Student: The target is the anaerobic ribonucleoside-triphosphate reductase activating protein from Gammaproteobacteria: MDSGVFFTQEAEDKIIADLNDTRIKRRGLSLSGGDPLHPANVPHILKLVKRVREECPGKDIWVWTGYTLDELDDAQREVTQYIDTLIDGKYEQDKRDLNLEWRGSSNQIIHRFTEL

The starting design is a 77-residue minibinder: MNISKENEELGVSIFPENGLLLLIDVPTDDGDYRPLIVKMPKASKKFIKKLREALKIFGVSKEKIERIIKLVKEVEN

Modelled complex:
């Protein structure tokens, strides 16, 4: 990944507005693709998840990352304090399992930080 | 360039922000929606394959996946 800036203010504002839109019930936010926890993305993701907690009460946050929980640095772990669920680990073709929920391969782990 | 493109029928918004930032309304098991945020550097064959696989994991129908991919390719051109 060679990008430093993940969100413009316009994109962040739309995410917040969509989560708060009363015409369509949206339960929460899923962050995937790129890697939300790539160090270049962390400042922007942290800002976003904090804002969701402050402005979108009752909405949960799920994050998919290629890192594993135990290899996160301090800044990456700070993001996890504001999310409900982390699915960690890189997709591994030799462990592919089409019956898994929310995961592509059996090495990936679902970590729940809050009660459902 | 902060141009976004929306397709309300597909529930997709695309921002060309140093690559492509996708906001995709994914249905949940209970009939509600869940915005999925995906960033990809470009609409290459490699990243399209990754996008297709991710959308399958999130429960998006095959028909909708192919329509999303068509839109992503159009925005980059």
């Amino acid at each position: 990944m060679d990008s430093g800036v993940f969100f413009t203010q316009e994109a962040e504002d739309k995410i917040i507005a969509d989560l708060n839109d009363t015409r369509i019930k949206r339960r929460g936010l899923s962050l995937s693709g790129g890697d939300p926890l790539h160090p270049a993305n962390v400042p922007h993701i942290l800002k976003l998840v904090k804002r969701v907690r402050e402005e979108c009460p009752g909405k949960d946050i799920w994050v998919w990352t290629g890192y594993t929980l135990d290899e996160l640095d301090d800044a990456q772990r700070e993001v996890t304090q504001y999310i409900d669920t982390l699915i960690d680990g890189k997709y591994e073709q030799d462990k592919r399992d089409l019956n898994l929920e929310w995961r592509g391969s059996s090495n990936q782990i679902i970590h729940r930080f809050t009660e459902l | 360039m902060n141009i976004s493109k929306e397709n309300e029928e597909l529930g997709v918004s695309i921002f060309p922000e140093n690559g492509l930032l996708l906001l995709i309304d994914v249905p949940t098991d209970d009939g509600d929606y869940r915005p999925l945020i995906v960033k990809m550097p470009k609409a290459s064959k490699k990243f399209i394959k990754k996008l297709r696989e991710a959308l399958k994991i999130f429960g998006v129908s095959k028909e909708k996946i192919e329509r999303i991919i068509k839109l992503v390719k159009e925005v980059e051109n």

Where do they meet?

Tutor: The binder's fourth strand pairs, backbone to backbone, with the target stretch from Lys25 to Gly34. Alongside it, binder Phe15 and Leu23 rest against the target helix bearing Lys14, and binder aspartates face target Arg26 and Arg27. All structures and outcomes here come from computation, and none from measurement.

Student: The first trial is E17D, in a binder loop. What happens?

Tutor: It ranks about level with the parent, meaning the best design so far, and is not kept. Binder Glu17 hydrogen-bonds to target Thr8, while the shorter aspartate lies against target Val5 instead. The salt bridge from binder Glu6 to target Lys14 also goes, so neither polar link seems essential.

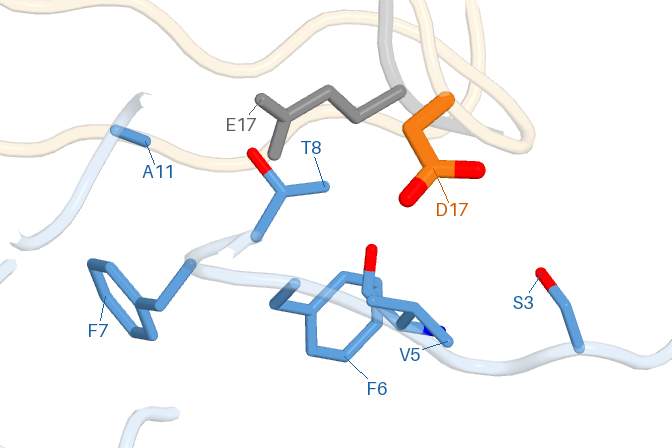
E17D near target Val5 and Thr8, with the old side chain gray, the new one orange and target residues blue. The close-ups each come from a single predicted structure, whose polar contacts are dashed; the text goes by what most predictions agree on, which may be fewer bonds.

Student: What about E17L, D25A and K56V together?

Tutor: They rank far worse, and the binder can no longer be placed reliably. The replacements remove binder Glu17's hydrogen bonds and the salt bridge from binder Asp25 to target Arg26; binder Lys56 has no lasting contact to lose. This trial alone cannot divide the blame.

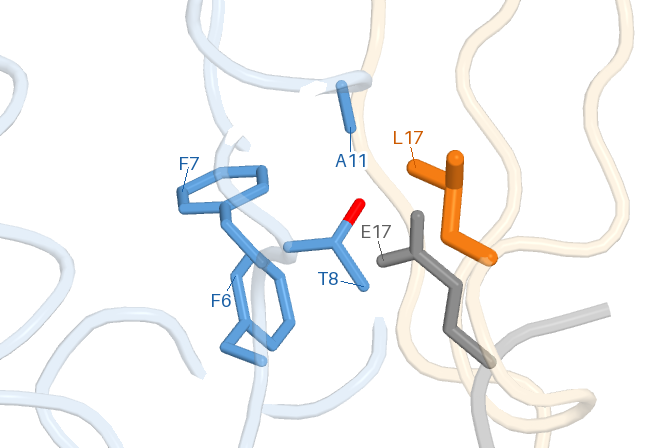
E17L, overlaid on the parent's pose, near target Phe7 and Thr8.

Student: And D25A by itself?

Tutor: The predicted effect is strongly negative, again without a dependable binding arrangement. Alanine on the third strand cannot pair with the positive charge of target Arg26. This replacement could account for the previous result on its own.

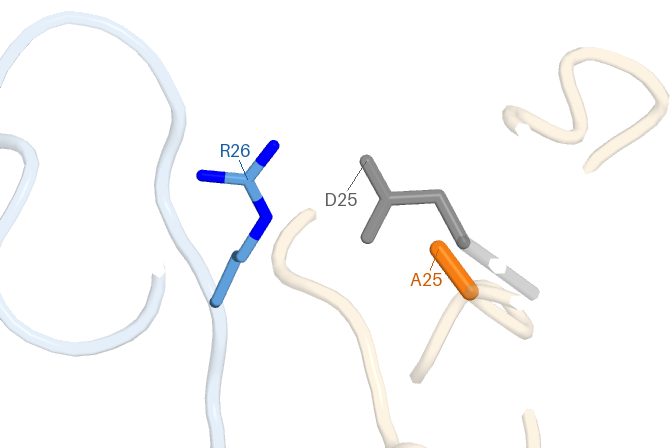
D25A, overlaid on the parent's pose, beside target Arg26.

Student: How does K39L, on the fourth strand, fare?

Tutor: It comes out ahead in the prediction and becomes the parent. Binder Lys39 hydrogen-bonds to the backbone of target Val5. Leucine instead nestles among target Val5, Phe7, Pro36 and Asn41, keeping the backbone bond to Gly34 and adding one to Ser32. This largely nonpolar pocket probably suits a hydrocarbon side chain better than a charged one.

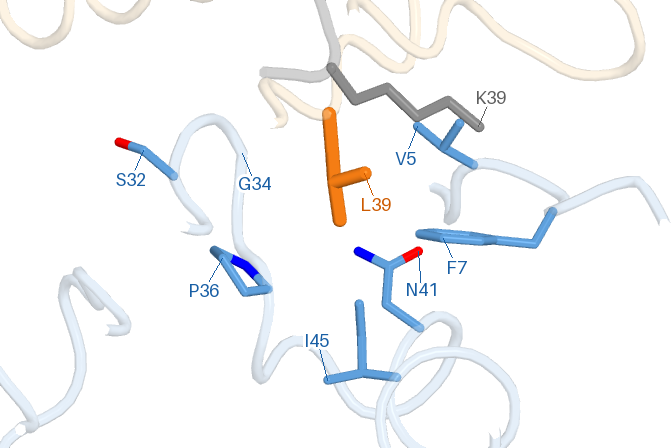
K39L among target Val5, Phe7, Pro36 and Asn41.

Student: What do F47A, K50Q and E53K do in the binder's helix?

Tutor: They are predicted to be tolerated, with no gain, so the parent stays. Binder positions 47 and 50 lose their contacts around target Gly34, while position 53 touches target Tyr91 with either charge. These contacts appear to matter little, though opposing effects could cancel.

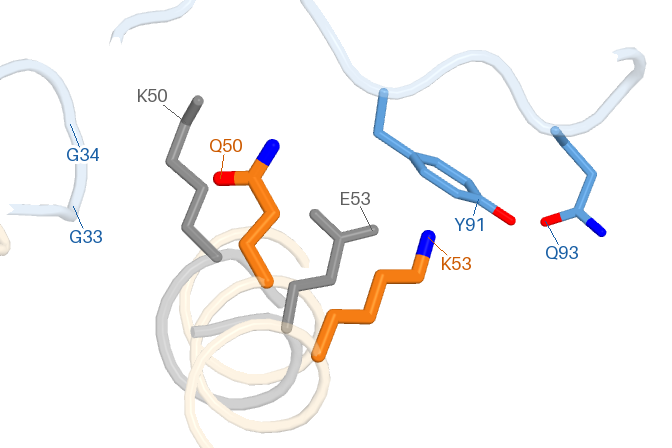
E53K and K50Q with target Gly33, Gly34 and Tyr91.

Student: What about D32K, L36N and I37H, all on the fourth strand?

Tutor: That variant falls far behind in the prediction, with no trustworthy placement. Lysine puts a positive charge where binder Asp32 pairs with target Arg27, and asparagine replaces a leucine resting on target Ser30. Histidine brings a polar ring to where binder Ile37 meets target Ile15, Leu29 and Leu31. Any of these could hurt.

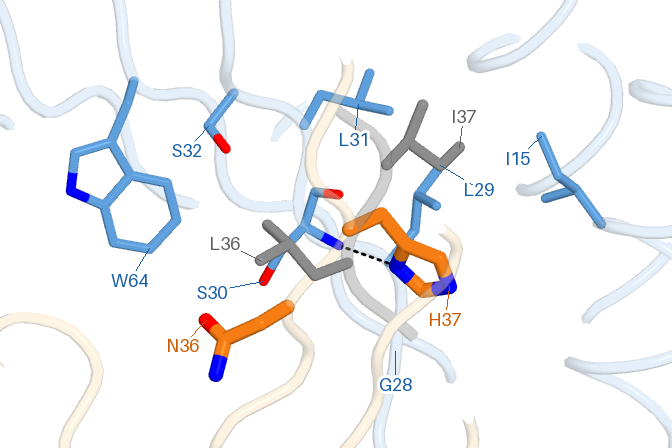
I37H and L36N near target Ile15, Leu29, Ser30 and Leu31.

Student: Does I57L, in the helix, change anything?

Tutor: The ranking is essentially unchanged, and isoleucine stays. Both side chains lie against target Trp64 and Trp102, and leucine also reaches target Arg103. That aromatic surface seems to accept either shape.

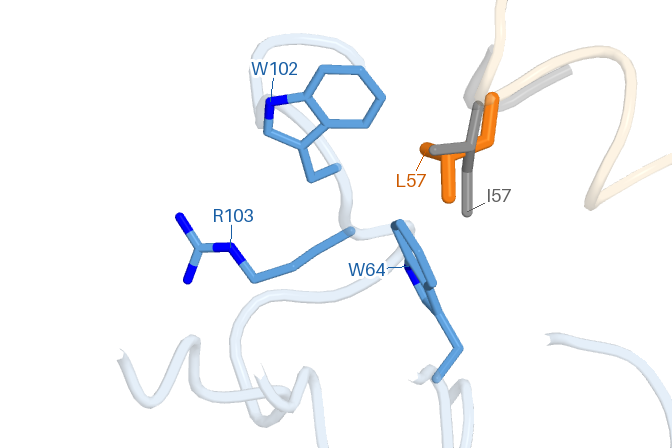
I57L beside target Trp64, Trp102 and Arg103.

Student: And M40V, at the end of the fourth strand?

Tutor: Its predicted effect is neutral, so it is not carried forward. Binder Met40 only grazes target Val5, and valine makes no consistent contact, so there seems to be little to lose directly.

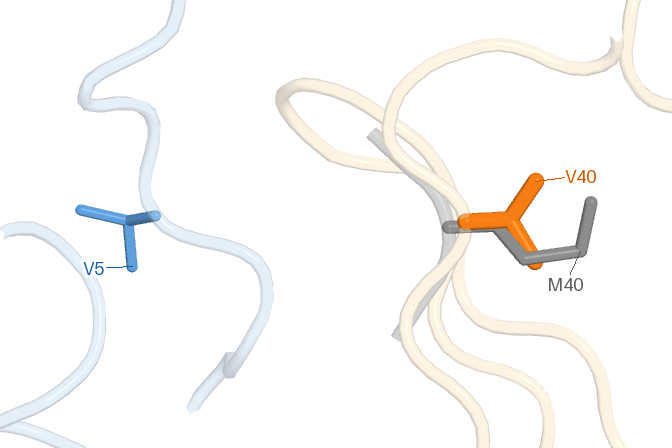
M40V near target Val5.

Student: How does M40L compare?

Tutor: It ranks far worse than the parent. Leucine brushes target Val5 much as methionine does, and some packing shifts elsewhere. With valine tolerated, the contacts do not explain so large a drop.

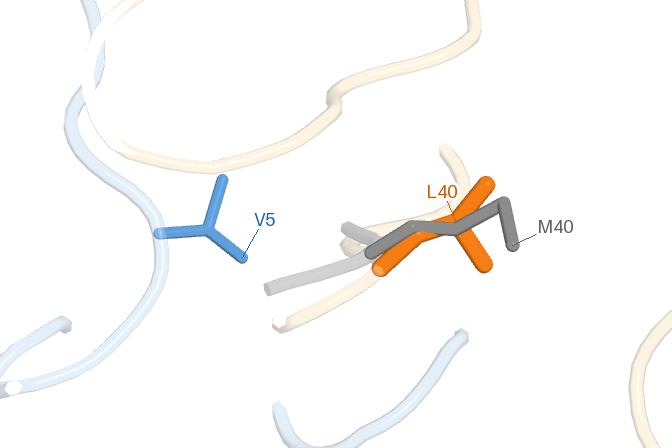
M40L near target Val5.

Student: What comes of D32Y, L36E and I37T?

Tutor: The combination is predicted to be very damaging, leaving the binder's position uncertain. Binder position 32 loses the charge that pairs with target Arg27, position 36 gains a charge near target Ser30, and threonine offers less nonpolar surface to target Ile15, Leu29 and Leu31. Making the strand's middle polar is a plausible cause, but it is not isolated.

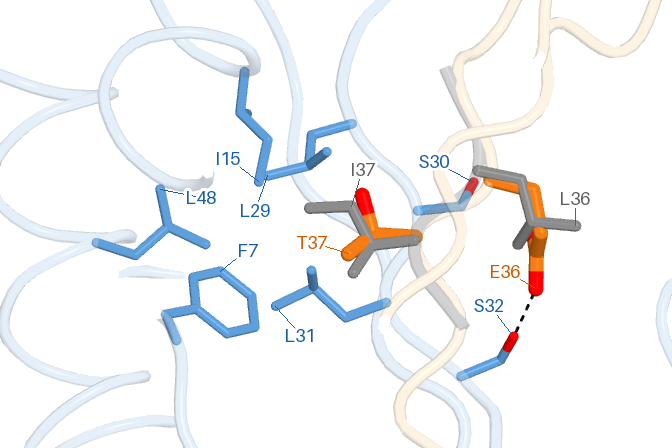
I37T and L36E near target Ile15, Leu29, Ser30 and Leu31.

Student: And the replacement D25G?

Tutor: It is expected to be a much weaker binder, and no reliable complex emerges. Glycine may loosen the strand, but it shares with alanine the loss of the salt bridge to target Arg26, the simplest explanation for both.

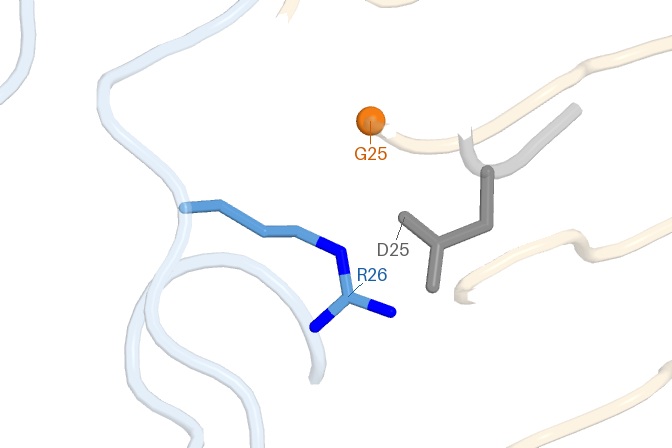
D25G beside target Arg26.

Student: What does V38F do on the fourth strand?

Tutor: The predicted effect is positive, and it joins K39L in the parent. Binder Val38 hardly reaches target Ser32 and Gly33, whereas phenylalanine lies against both. Such small residues leave the backbone accessible, and a broad ring probably covers it better.

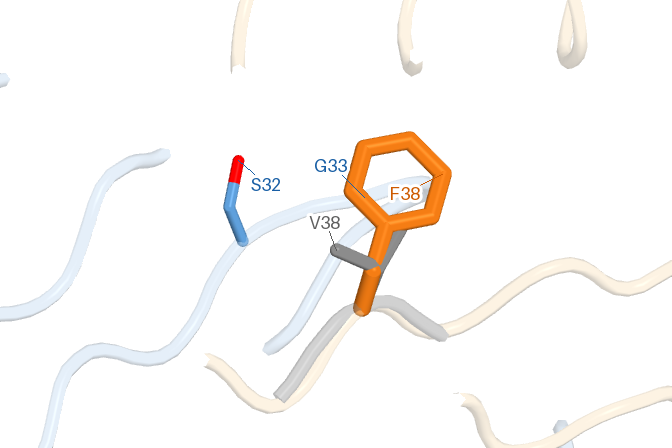
V38F beside target Ser32 and Gly33.

Student: How about F15G, L39Y and K46L?

Tutor: They rank far worse, with no convincing fit to the target. Glycine removes the binder ring that covers target Glu10, Ala11 and Lys14. Tyrosine may be too bulky for binder Leu39's pocket, and K46L removes a salt bridge to target Asp2. Their separate costs are unknown.

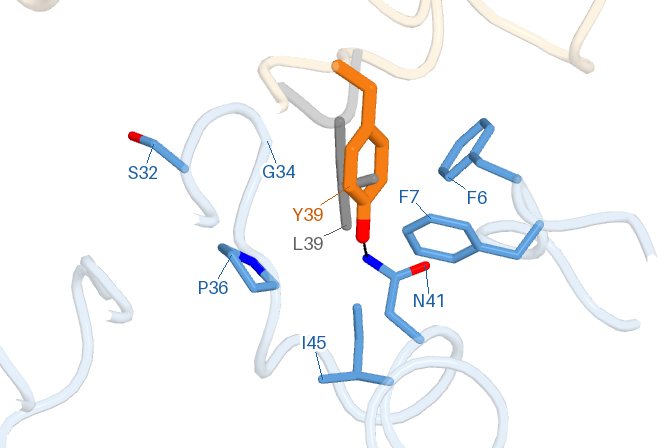
L39Y among target Phe7, Pro36 and Asn41.

Student: And L39Q alone?

Tutor: It comes out behind in the prediction. Glutamine keeps the backbone bonds and still touches target Val5, but loses target Phe7 and Asn41. Both lysine and glutamine trail leucine here, which supports a preference for a nonpolar side chain.

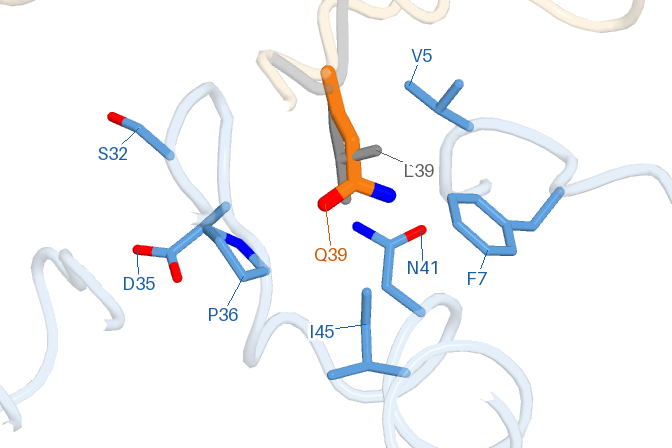
L39Q among target Val5, Phe7 and Asn41.

Student: What happens with D32Y on its own?

Tutor: It is predicted to be tolerated, and the parent is unchanged. Tyrosine gives up the salt bridge to target Arg27 but lies along both that residue and target Lys25, which may compensate. This points to L36E, I37T or the combination as the trouble in the earlier trial containing D32Y.

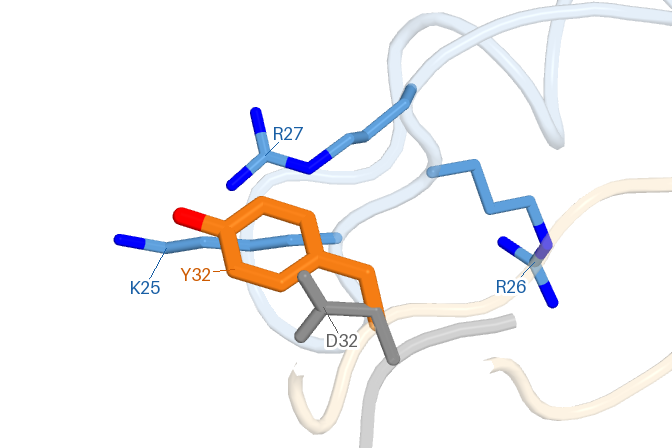
D32Y beside target Lys25 and Arg27.

Student: What about E17K, P35I and A54L?

Tutor: Together they are predicted to be advantageous, and all three enter the parent. Binder Ile35 keeps proline's contacts with target Leu19 and Arg26, loses Leu29, and adds a backbone hydrogen bond to target Gly28. Unlike proline, isoleucine has a backbone NH to donate, so fuller strand pairing is a plausible reason. Binder Lys17 only skims the target loop around Phe6, and Leu54, like alanine, scarcely meets target Ser32. Still, no variant isolates P35I.

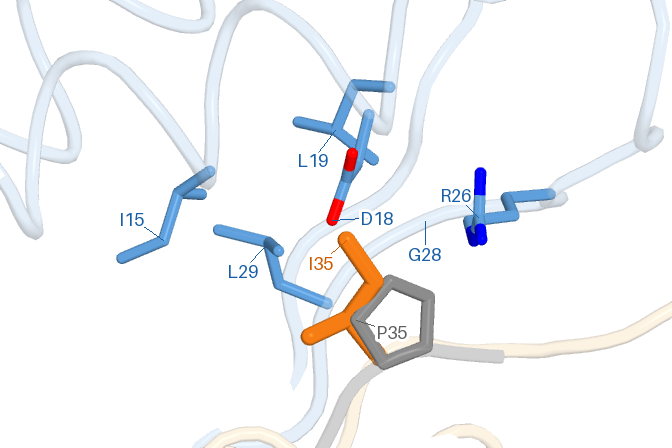
P35I near target Leu19, Arg26 and Gly28.

Student: How does F38L fare?

Tutor: It is expected to be a weaker binder, so phenylalanine stays. Leucine holds on to target Ser32 but loses Gly33. As with valine, a smaller side chain seems to cover this patch less well than the ring.

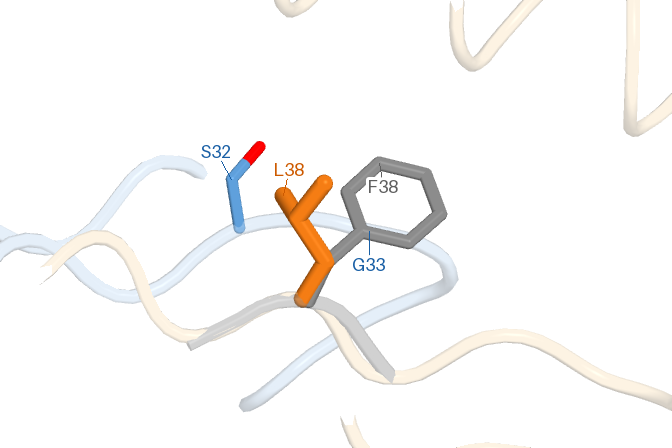
F38L beside target Ser32 and Gly33.

Student: And K17R, L21Y and E53A?

Tutor: The predicted effect is negative. Binder Arg17 gains firmer contact with target Thr8, position 21 switches from target Phe7 to Phe6, and position 53 has no regular partner either way. Binder Ser13 and Phe15 also lose target Lys14. The larger tyrosine may nudge the sheet away from the target helix, though it cannot be singled out.

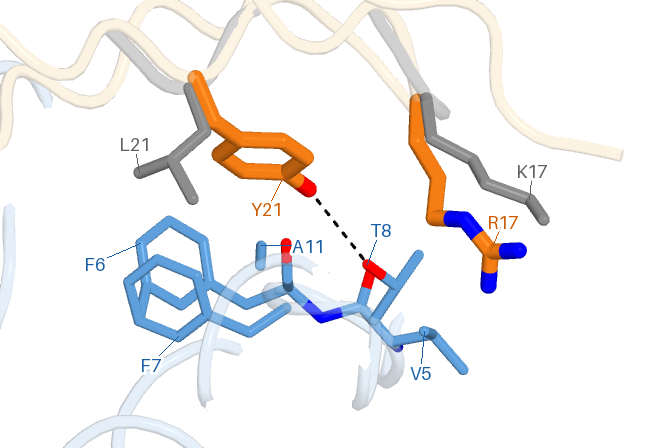
L21Y and K17R near target Phe6, Phe7 and Thr8.

Student: What do L21P, Y33N and I35R give?

Tutor: They rank worse and are not kept. Binder Arg35 forms a salt bridge with target Asp18, but loses target Leu19 and sits near the like charges of target Lys14 and Arg26. Binder Asn33 loses tyrosine's contact with target Ile24 and the backbone bond to Lys25. Binder Pro21 retains target Phe7 and adds Ala11, yet proline often strains a strand. Each could contribute.

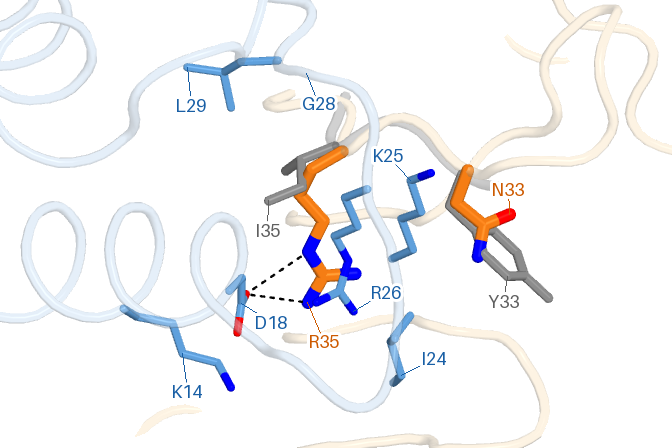
I35R and Y33N near target Lys14, Asp18, Ile24 and Arg26.

Student: Which design is best overall?

Tutor: The one carrying E17K, P35I, V38F, K39L and A54L. It ranks far better than the start, and its interface is predicted with confidence: MNISKENEELGVSIFPKNGLLLLIDVPTDDGDYRILIFLMPKASKKFIKKLRELLKIFGVSKEKIERIIKLVKEVEN

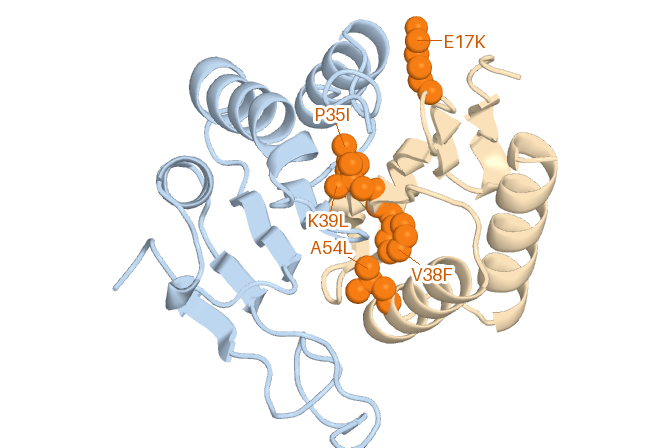
The final complex, with the target pale blue, the binder pale orange and side chains that differ from the start as orange spheres.

Student: So what does this target want from a binder?

Tutor: The predictions favor a strand paired along target Lys25 to Gly34, with mostly nonpolar side chains from binder position 35 to 39. Single replacements give the clearest evidence: the binder does best with aspartate at 25 facing target Arg26, phenylalanine at 38 over target Ser32 and Gly33, and leucine at 39 beside target Phe7 and Asn41.

Grouped replacements suggest, less firmly, keeping binder Leu36 and Ile37, the rings of Phe15 and Tyr33, and a nonpolar residue with a backbone NH at 35. Binder Arg34 pairs with target Asp60 and binder Phe58 meets target Trp64 and Trp102, but neither is varied. There is some freedom at binder positions 17, 32 and 57.

The predictions argue against removing the binder's acid at 25, shrinking the ring at 38, or placing a polar side chain at 39, and probably against making 36 and 37 polar together. They also disfavor leucine at 40, for reasons the contacts leave open.